Scientist: The target is a DUF721 domain-containing protein from a Candidatus Saccharibacteria bacterium, and the binder is a nanobody.

Target sequence: MSSSLADLLANRDFEEPAEMLAIKKFVHDAYQSEVEVQIRDSEIIVTTPSAALANTLRLKLPQLRKAAETEKKIVLRIR

Starting nanobody: DVQLQASGGGSVQAGGSLRLSCVASQNISSFKEMGWYRQVPGSQRERVALIYGKLTFYAGSVEGRFTISRDNAKNSIYLQMNNLKPEDSAVYYCRAKNSNDYWGQGTQVTVSS

Co-folded model of the target and the binder:
Amino acid sequence: MSSSLADLLANRDFEEPAEMLAIKKFVHDAYQSEVEVQIRDSEIIVTTPSAALANTLRLKLPQLRKAAETEKKIVLRIR
Amino acid sequence: DVQLQASGGGSVQAGGSLRLSCVASQNISSFKEMGWYRQVPGSQRERVALIYGKLTFYAGSVEGRFTISRDNAKNSIYLQMNNLKPEDSAVYYCRAKNSNDYWGQGTQVTVSS
């Protein structure tokens, strides 16, 4: 399976998932801030630079799910 | 199973415009992710434009020149390409995605200087 590492690296950098783009756009537009986003099978992990932003986003989870057009659970993390 | 038919490609001089169409064999209102990709021989296929839900996204190289749109009544998505440049020459493919991933056969766009 060593050839699969090259495939994984290529897939990682070729195309940002649509859900990631939507979440980053929402946070950037609303709060002028950047987040990291990881898309998993059943959840989306959003990592913020501060507890303040995480707390704000926790109150906006419905809007964030709508922006991402997703049924997945959104998990907030702090960097 | 969904089949996508891309059309509207052709040859045009730099600065010109083309409108690509992609017609689906089934209703597309359930697809929240649709897009246009392009590929030059020997290179990786790149995403040019994306509709995701109510949002649109563009590659930086085409921002301001290309516009993606959809018409659910006609089961179609479009790519309006303005101010074309020779580097836009490629085969353009439409894509529709839900739990499955569907691709059109491609349409050639050739822009001469």
């Amino acid at each position: 399976m060593s050839s699969s590492l090259a495939d994984l690296l290529a897939n990682r950098d070729f195309e940002e998932p649509a859900e990631m783009l939507a979440i980053k756009k929402f946070v950037h537009d609303a709060y002028q801030s950047e987040v990291e986003v990881q898309i998993r099978d059943s959840e989306i992990i959003v990592t913020t630079p501060s507890a303040a932003l995480a707390n704000t986003l926790r109150l906006k989870l419905p809007q964030l799910r709508k922006a991402a057009e997703t049924e997945k659970k959104i998990v907030l993390r702090i960097r | 199973d969904v089949q996508l038919q891309a059309s509207g490609g052709g040859s045009v001089q730099a600065g010109g415009s083309l409108r690509l169409s992609c017609v689906a064999s089934q209703n597309i209102s359930s697809f929240k992710e649709m897009g246009w990709y392009r590929q030059v021989p020997g290179s990786q296929r790149e995403r040019v434009a994306l509709i995701y839900g109510k949002l649109t996204f563009y590659a930086g190289s085409v921002e301001g020149r290309f516009t993606i749109s959809r018409d659910n009544a006609k089961n179609s998505i479009y790519l309006q390409m303005n101010n074309l440049k020779p580097e836009d020459s490629a085969v353009y493919y439409c894509r529709a995605k839900n739990s499955n991933d569907y691709w059109g056969q491609g349409t050639q766009v050739t822009v001469s200087s």

Numbering each chain sequentially, with no antibody scheme, how does the design sit?

Colleague: Structures and outcomes alike come from computation, not from an assay. The binder's CDR2 lies against target helices around Ala18, Ala22 and Ala68, and its Lys32 in CDR1 reaches target Glu69. Binder Tyr37, Arg47 and Arg95 gather around Glu15 in a target loop.

Scientist: The first step on the binder is Leu55 to Trp, in CDR2. What happens?

Colleague: The leucine rests on target Ala22 and Lys25. The variant is predicted to bind more tightly and becomes the running best. Tryptophan keeps those contacts, reaches target Phe26 and hydrogen-bonds to the backbone of target Ala67. Its broad ring probably covers surface that leucine cannot.

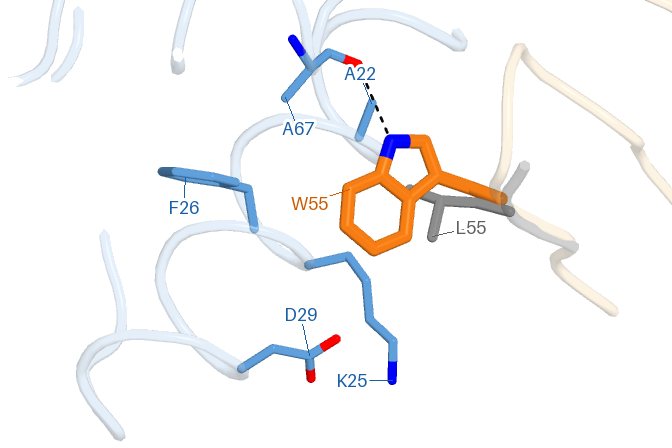
Leu55 to Trp near target Ala22, Lys25, Phe26 and Ala67, with the old side chain overlaid in gray, the new in orange and the target in blue. Here and below, any dashes link polar atoms that lie close in one sampled model; only those that persist from model to model count as bonds in the text.

Scientist: What about Tyr52 to Phe, also in CDR2?

Colleague: Tyrosine sits among target Ala18, Glu19, Ala22, Ala68 and Glu69, hydrogen-bonding to the Ala68 backbone. The predicted effect is positive, and the mutation stays. The hydrogen bond goes but the packing remains, suggesting that the ring is what this site values.

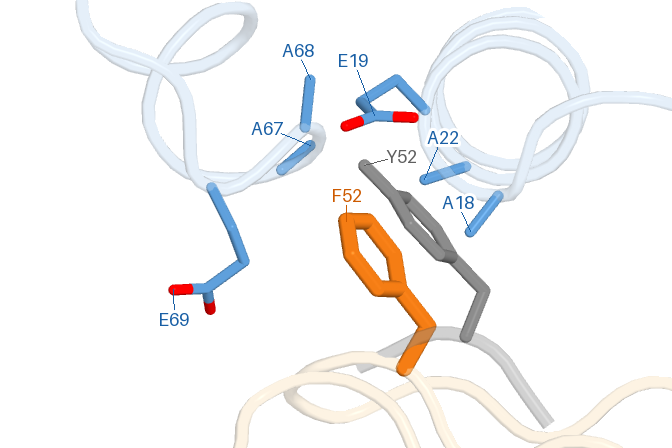
Tyr52 to Phe among target Ala18, Ala22 and Ala68.

Scientist: And Leu50 to Phe with Trp55 to Glu?

Colleague: Leu50 in CDR2 touches target Ala18, while Trp55 spans target Ala22, Lys25, Phe26 and Ala67. The pair is predicted to bind more weakly and is dropped. Phe50 adds target Leu21, but Glu55 retains only Lys25. Losing the tryptophan's coverage is a plausible cause, though the mutations are not separated.

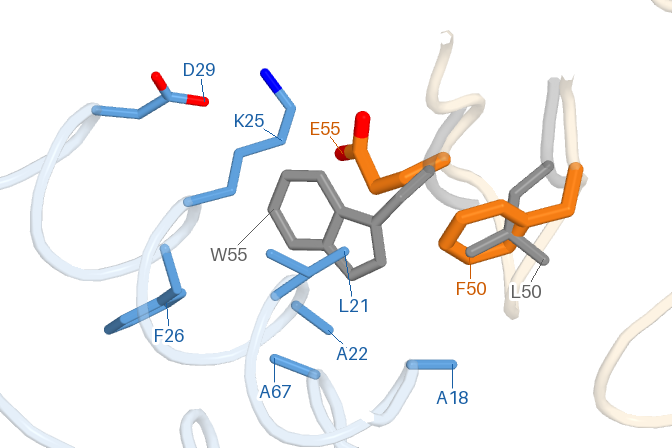
Leu50 to Phe and Trp55 to Glu near target Ala18, Leu21 and Lys25.

Scientist: How does Phe52 to Asn fare?

Colleague: The ring lies among target Ala18, Ala22 and Ala68. The predicted effect is strongly negative, so Phe52 remains. The binder can no longer be placed reliably, perhaps because a small polar amide fills that hydrophobic space poorly.

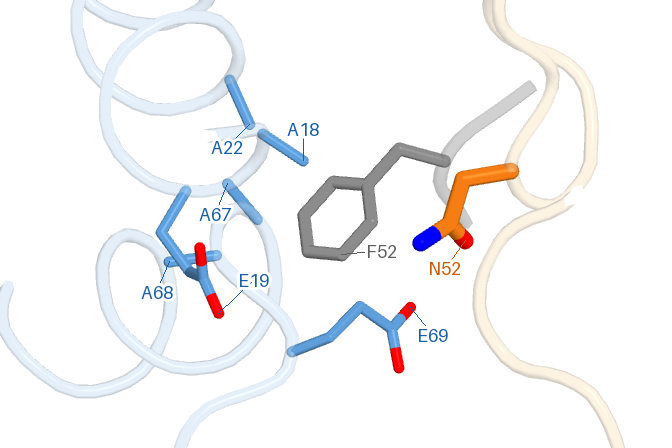
Phe52 to Asn, overlaid on the earlier pose near target Ala18, Ala22 and Ala68.

Scientist: What does Met34 to Leu do in CDR1?

Colleague: Methionine has no stable contact with the target. The predicted effect is neutral, and the mutation is not adopted at this step. Leucine has no such contact either, consistent with a conservative swap outside the interface.

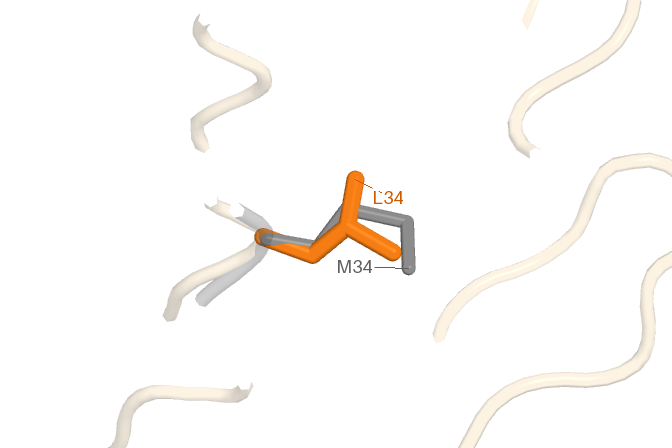
Met34 to Leu, with no target residue close enough to draw.

Scientist: And Gly53 to His, in CDR2?

Colleague: Glycine only grazes target Glu69. The variant is predicted to bind more weakly and is set aside. Histidine leans on Glu69 and hydrogen-bonds to it, but binder Lys32 loses its packing there, and binder Trp55 loses its hydrogen bond. The ring may fit awkwardly, though the contacts alone don't settle it.

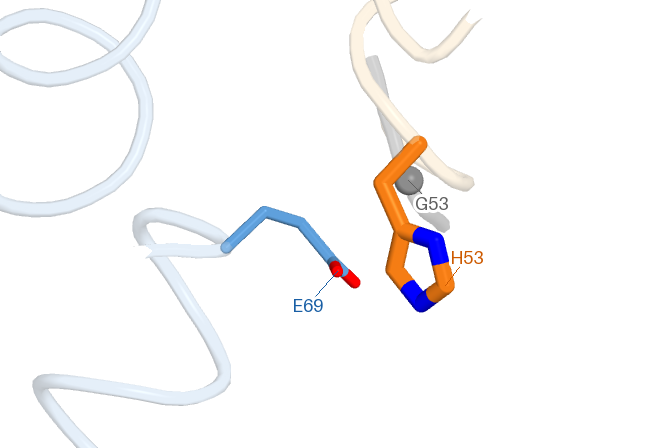
Gly53 to His beside target Glu69.

Scientist: In CDR3, what about Asn100 to Arg?

Colleague: The asparagine makes no lasting target contact. Predicted binding is about the same, so the running best stands. Arginine finds no steady partner, which may be why its charge makes little difference.

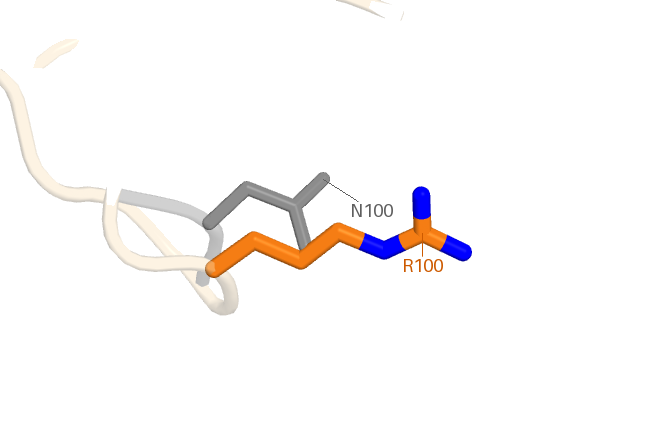
Asn100 to Arg, with no target residue in range.

Scientist: Suppose Trp55 to His comes with Phe57 to Tyr.

Colleague: Trp55 covers target Ala22, Lys25, Phe26 and Ala67, and its CDR2 neighbor Phe57 lies on target Leu21 and Lys25. The predicted effect is negative, and neither is kept. Tyr57 adds Ala22, while His55 has no stable hold on the target. The smaller ring may fall short, but either mutation could contribute.

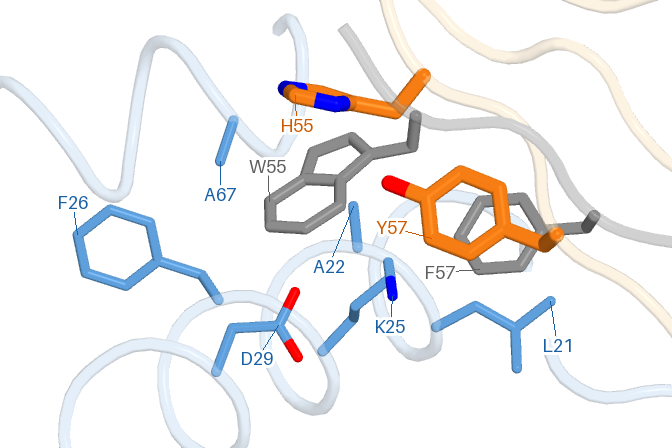
Trp55 to His and Phe57 to Tyr near target Leu21, Ala22, Lys25 and Phe26.

Scientist: What comes of Gly53 to Asn with Asp101 to Ser?

Colleague: Gly53 brushes target Glu69, and Asp101 in CDR3 has no steady target partner. This variant is predicted to bind more tightly, so both carry forward. Asn53 rests against Glu69 and hydrogen-bonds to the backbone of target Lys66 and Ala67, while Ser101 gains no stable contact. Binder Lys32 and Trp55 suffer the same losses as with His53, so those losses alone cannot decide the outcome. The amide's backbone bonds may make the difference, although removing the aspartate's charge could also help.

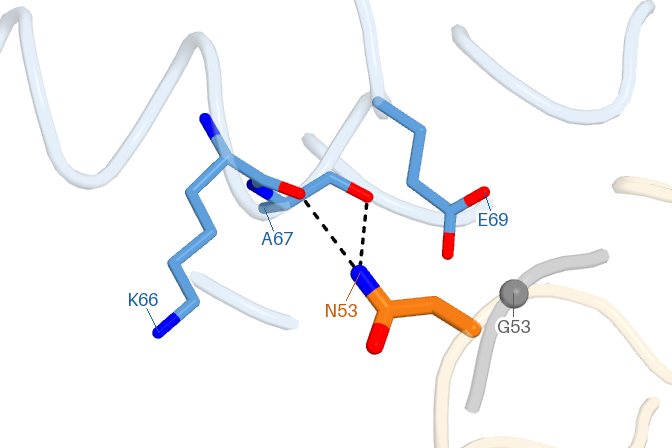
Gly53 to Asn beside target Lys66, Ala67 and Glu69.

Scientist: And Leu50 to Pro?

Colleague: Leucine touches target Ala18. The design is predicted to bind much more weakly, and Leu50 stays. No dependable pose emerges. Proline restricts the backbone and lacks an amide hydrogen, so it may distort the strand leading into the CDR2 loop.

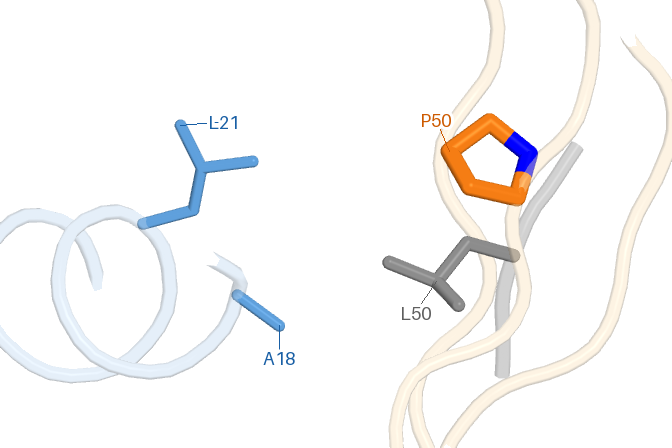
Leu50 to Pro near target Ala18 and Leu21.

Scientist: How about Leu50 to Tyr with Phe52 to Leu?

Colleague: Both old residues meet target Ala18, with Phe52 extending toward target Ala22 and Ala68. The predicted effect is strongly negative, and the pair is discarded. The binding arrangement becomes uncertain. Crowding at position 50, losing the ring at 52, or both could be responsible.

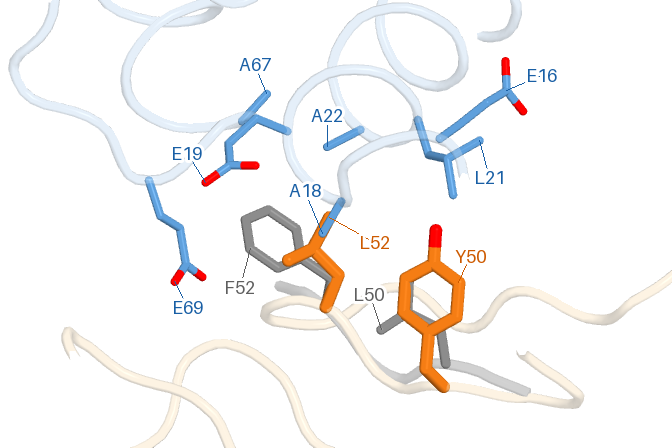
Leu50 to Tyr and Phe52 to Leu, overlaid on the earlier pose near target Ala18, Leu21 and Ala22.

Scientist: What happens with Asn53 to Leu and Phe57 to Tyr?

Colleague: Asn53 bonds to the backbone of target Lys66 and Ala67, while Phe57 contacts target Leu21 and Lys25. Much weaker binding is predicted, leaving the running best unchanged. There is no trustworthy pose to inspect. Leucine's side chain cannot form those hydrogen bonds, but Tyr57 is also in the earlier weaker pair with His55 and may share the blame.

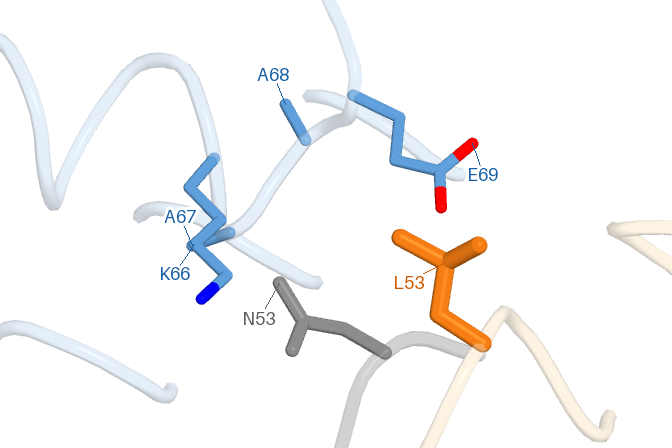
Asn53 to Leu near target Lys66, Ala67 and Glu69.

Scientist: Back in CDR1, what about Glu33 to Trp?

Colleague: The glutamate touches target Ala18 and sits near the like charge of target Glu15. The predicted effect is strongly negative, so Glu33 stays. The complex has no well-defined arrangement, possibly because tryptophan is too bulky here.

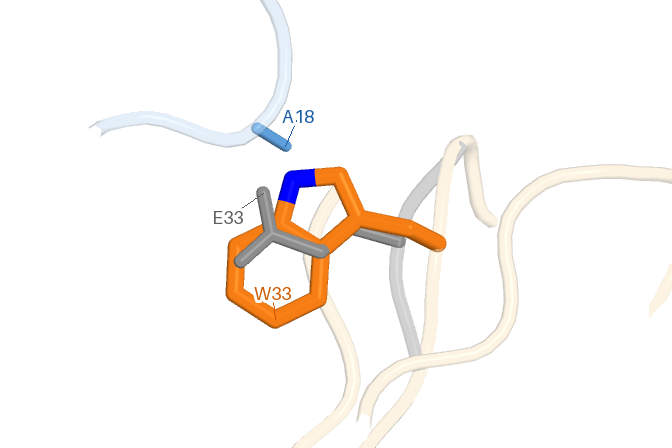
Glu33 to Trp, overlaid on the earlier pose beside target Ala18.

Scientist: And Phe52 to Val?

Colleague: Phenylalanine contacts target Ala18, Glu19, Ala22, Ala68 and Glu69. The variant is predicted to bind far more weakly and is dropped. Its placement is unreliable. Valine is hydrophobic but short and branched, which suggests the site needs the ring's reach and shape too.

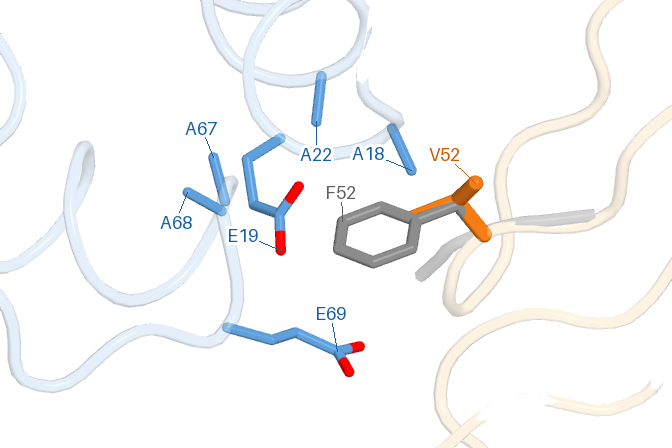
Phe52 to Val, overlaid on the earlier pose near target Ala18, Ala22 and Ala68.

Scientist: What does Lys32 to Arg do?

Colleague: Lysine hydrogen-bonds to the backbone of target Glu69. Predicted binding is essentially unchanged, and Lys32 remains. Arginine keeps that bond, adds another to the target Ala68 backbone and forms a salt bridge with target Glu19. The cost of stripping water from these groups may offset the gains.

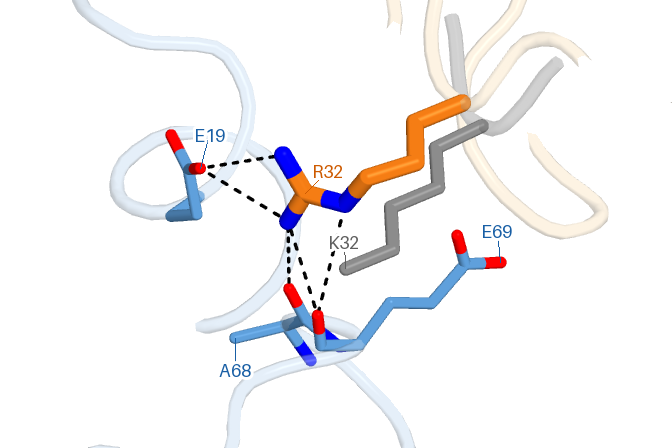
Lys32 to Arg near target Glu19, Ala68 and Glu69.

Scientist: How does Glu33 to Tyr fare?

Colleague: Glu33 still lies on target Ala18, close to target Glu15. The predicted effect is strongly negative, and the mutation is not kept. Tyrosine retains Ala18 and hydrogen-bonds to Glu15. At target Glu69, binder Lys32 trades its backbone bond for packing, and binder Asn53 gains a hydrogen bond. These contacts don't explain so large a drop.

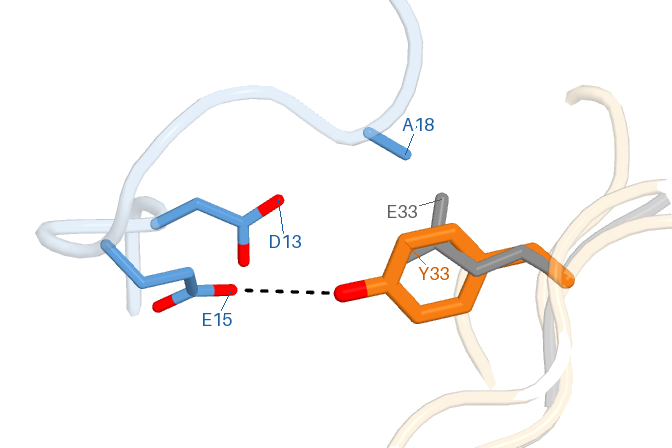
Glu33 to Tyr near target Asp13, Glu15 and Ala18, with the old binder overlaid on the new pose.

Scientist: And Glu33 to Ile?

Colleague: This replaces the same contact with target Ala18. The design is predicted to bind much more weakly, so the running best holds. No convincing pose is found. All three replacements remove the charge and add hydrophobic bulk, so either feature might be the problem.

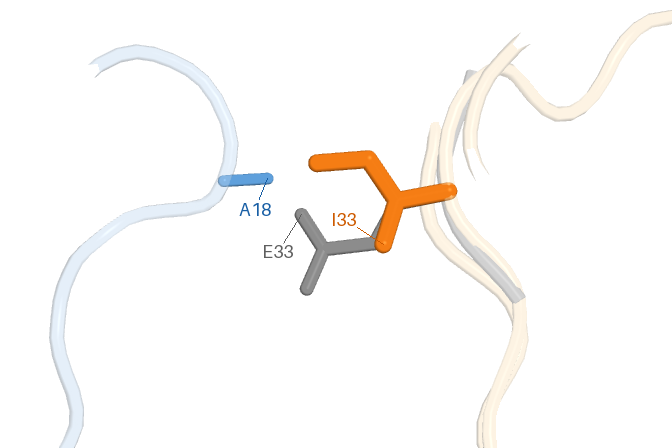
Glu33 to Ile, overlaid on the earlier pose beside target Ala18.

Scientist: What about Met34 to Leu together with Asn100 to Arg?

Colleague: Neither old residue has a steady target contact. The predicted effect is positive, and both are kept, although each was neutral alone on an earlier running best. Neither new residue engages the target steadily, but binder Gln44 gains contact with target Asp13, and binder Glu33 is no longer close to target Glu15. A subtle repositioning is possible, but the cause is unclear.

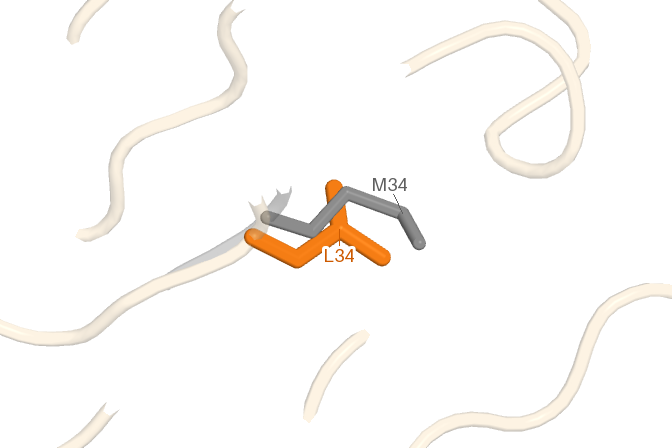
Met34 to Leu, with no target residue near enough to show.

Scientist: Which design is best overall?

Colleague: The one carrying Met34 to Leu, Tyr52 to Phe, Gly53 to Asn, Leu55 to Trp, Asn100 to Arg and Asp101 to Ser. It is predicted to bind far more tightly than the start, with a confidently modelled interface.

Final sequence: DVQLQASGGGSVQAGGSLRLSCVASQNISSFKELGWYRQVPGSQRERVALIFNKWTFYAGSVEGRFTISRDNAKNSIYLQMNNLKPEDSAVYYCRAKNSRSYWGQGTQVTVSS

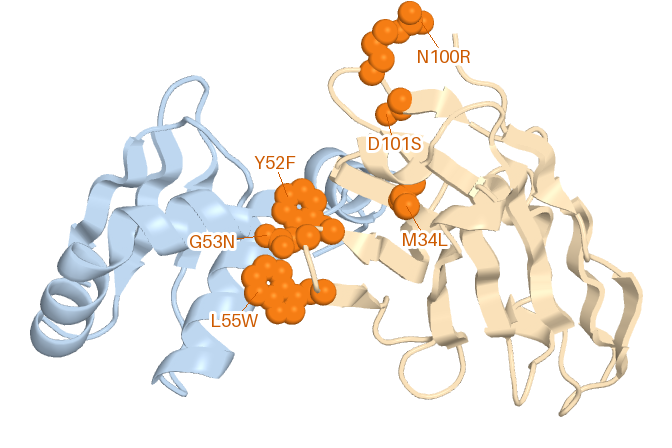
The final complex, with the target pale blue, the binder pale orange and the side chains that differ from the start as orange spheres.

Scientist: So what does this target want from a binder?

Colleague: The predictions favor a hydrophobic CDR2 face against the target's alanine-rich helices. The clearest evidence is for the binder's Phe52 ring and broad Trp55. Binder Leu50 and Phe57 complete that face, and Asn53 supplies an amide for the target backbone, though its benefit appears only in a pair with Ser101. Binder Lys32 bonds to the backbone of target Glu69, where arginine does about as well. Binder Tyr37, Arg47 and Arg95 hold target Glu15 through hydrogen bonding and salt bridges, but no step varies them.

On the binder, the predictions also favor keeping Glu33 despite nearby target acids, and pairing Leu34 with Arg100. They disfavor smaller side chains at 52, proline at 50, histidine at 53 and, on paired evidence only, replacing Trp55 or Phe57. Added contacts alone do not guarantee tighter predicted binding.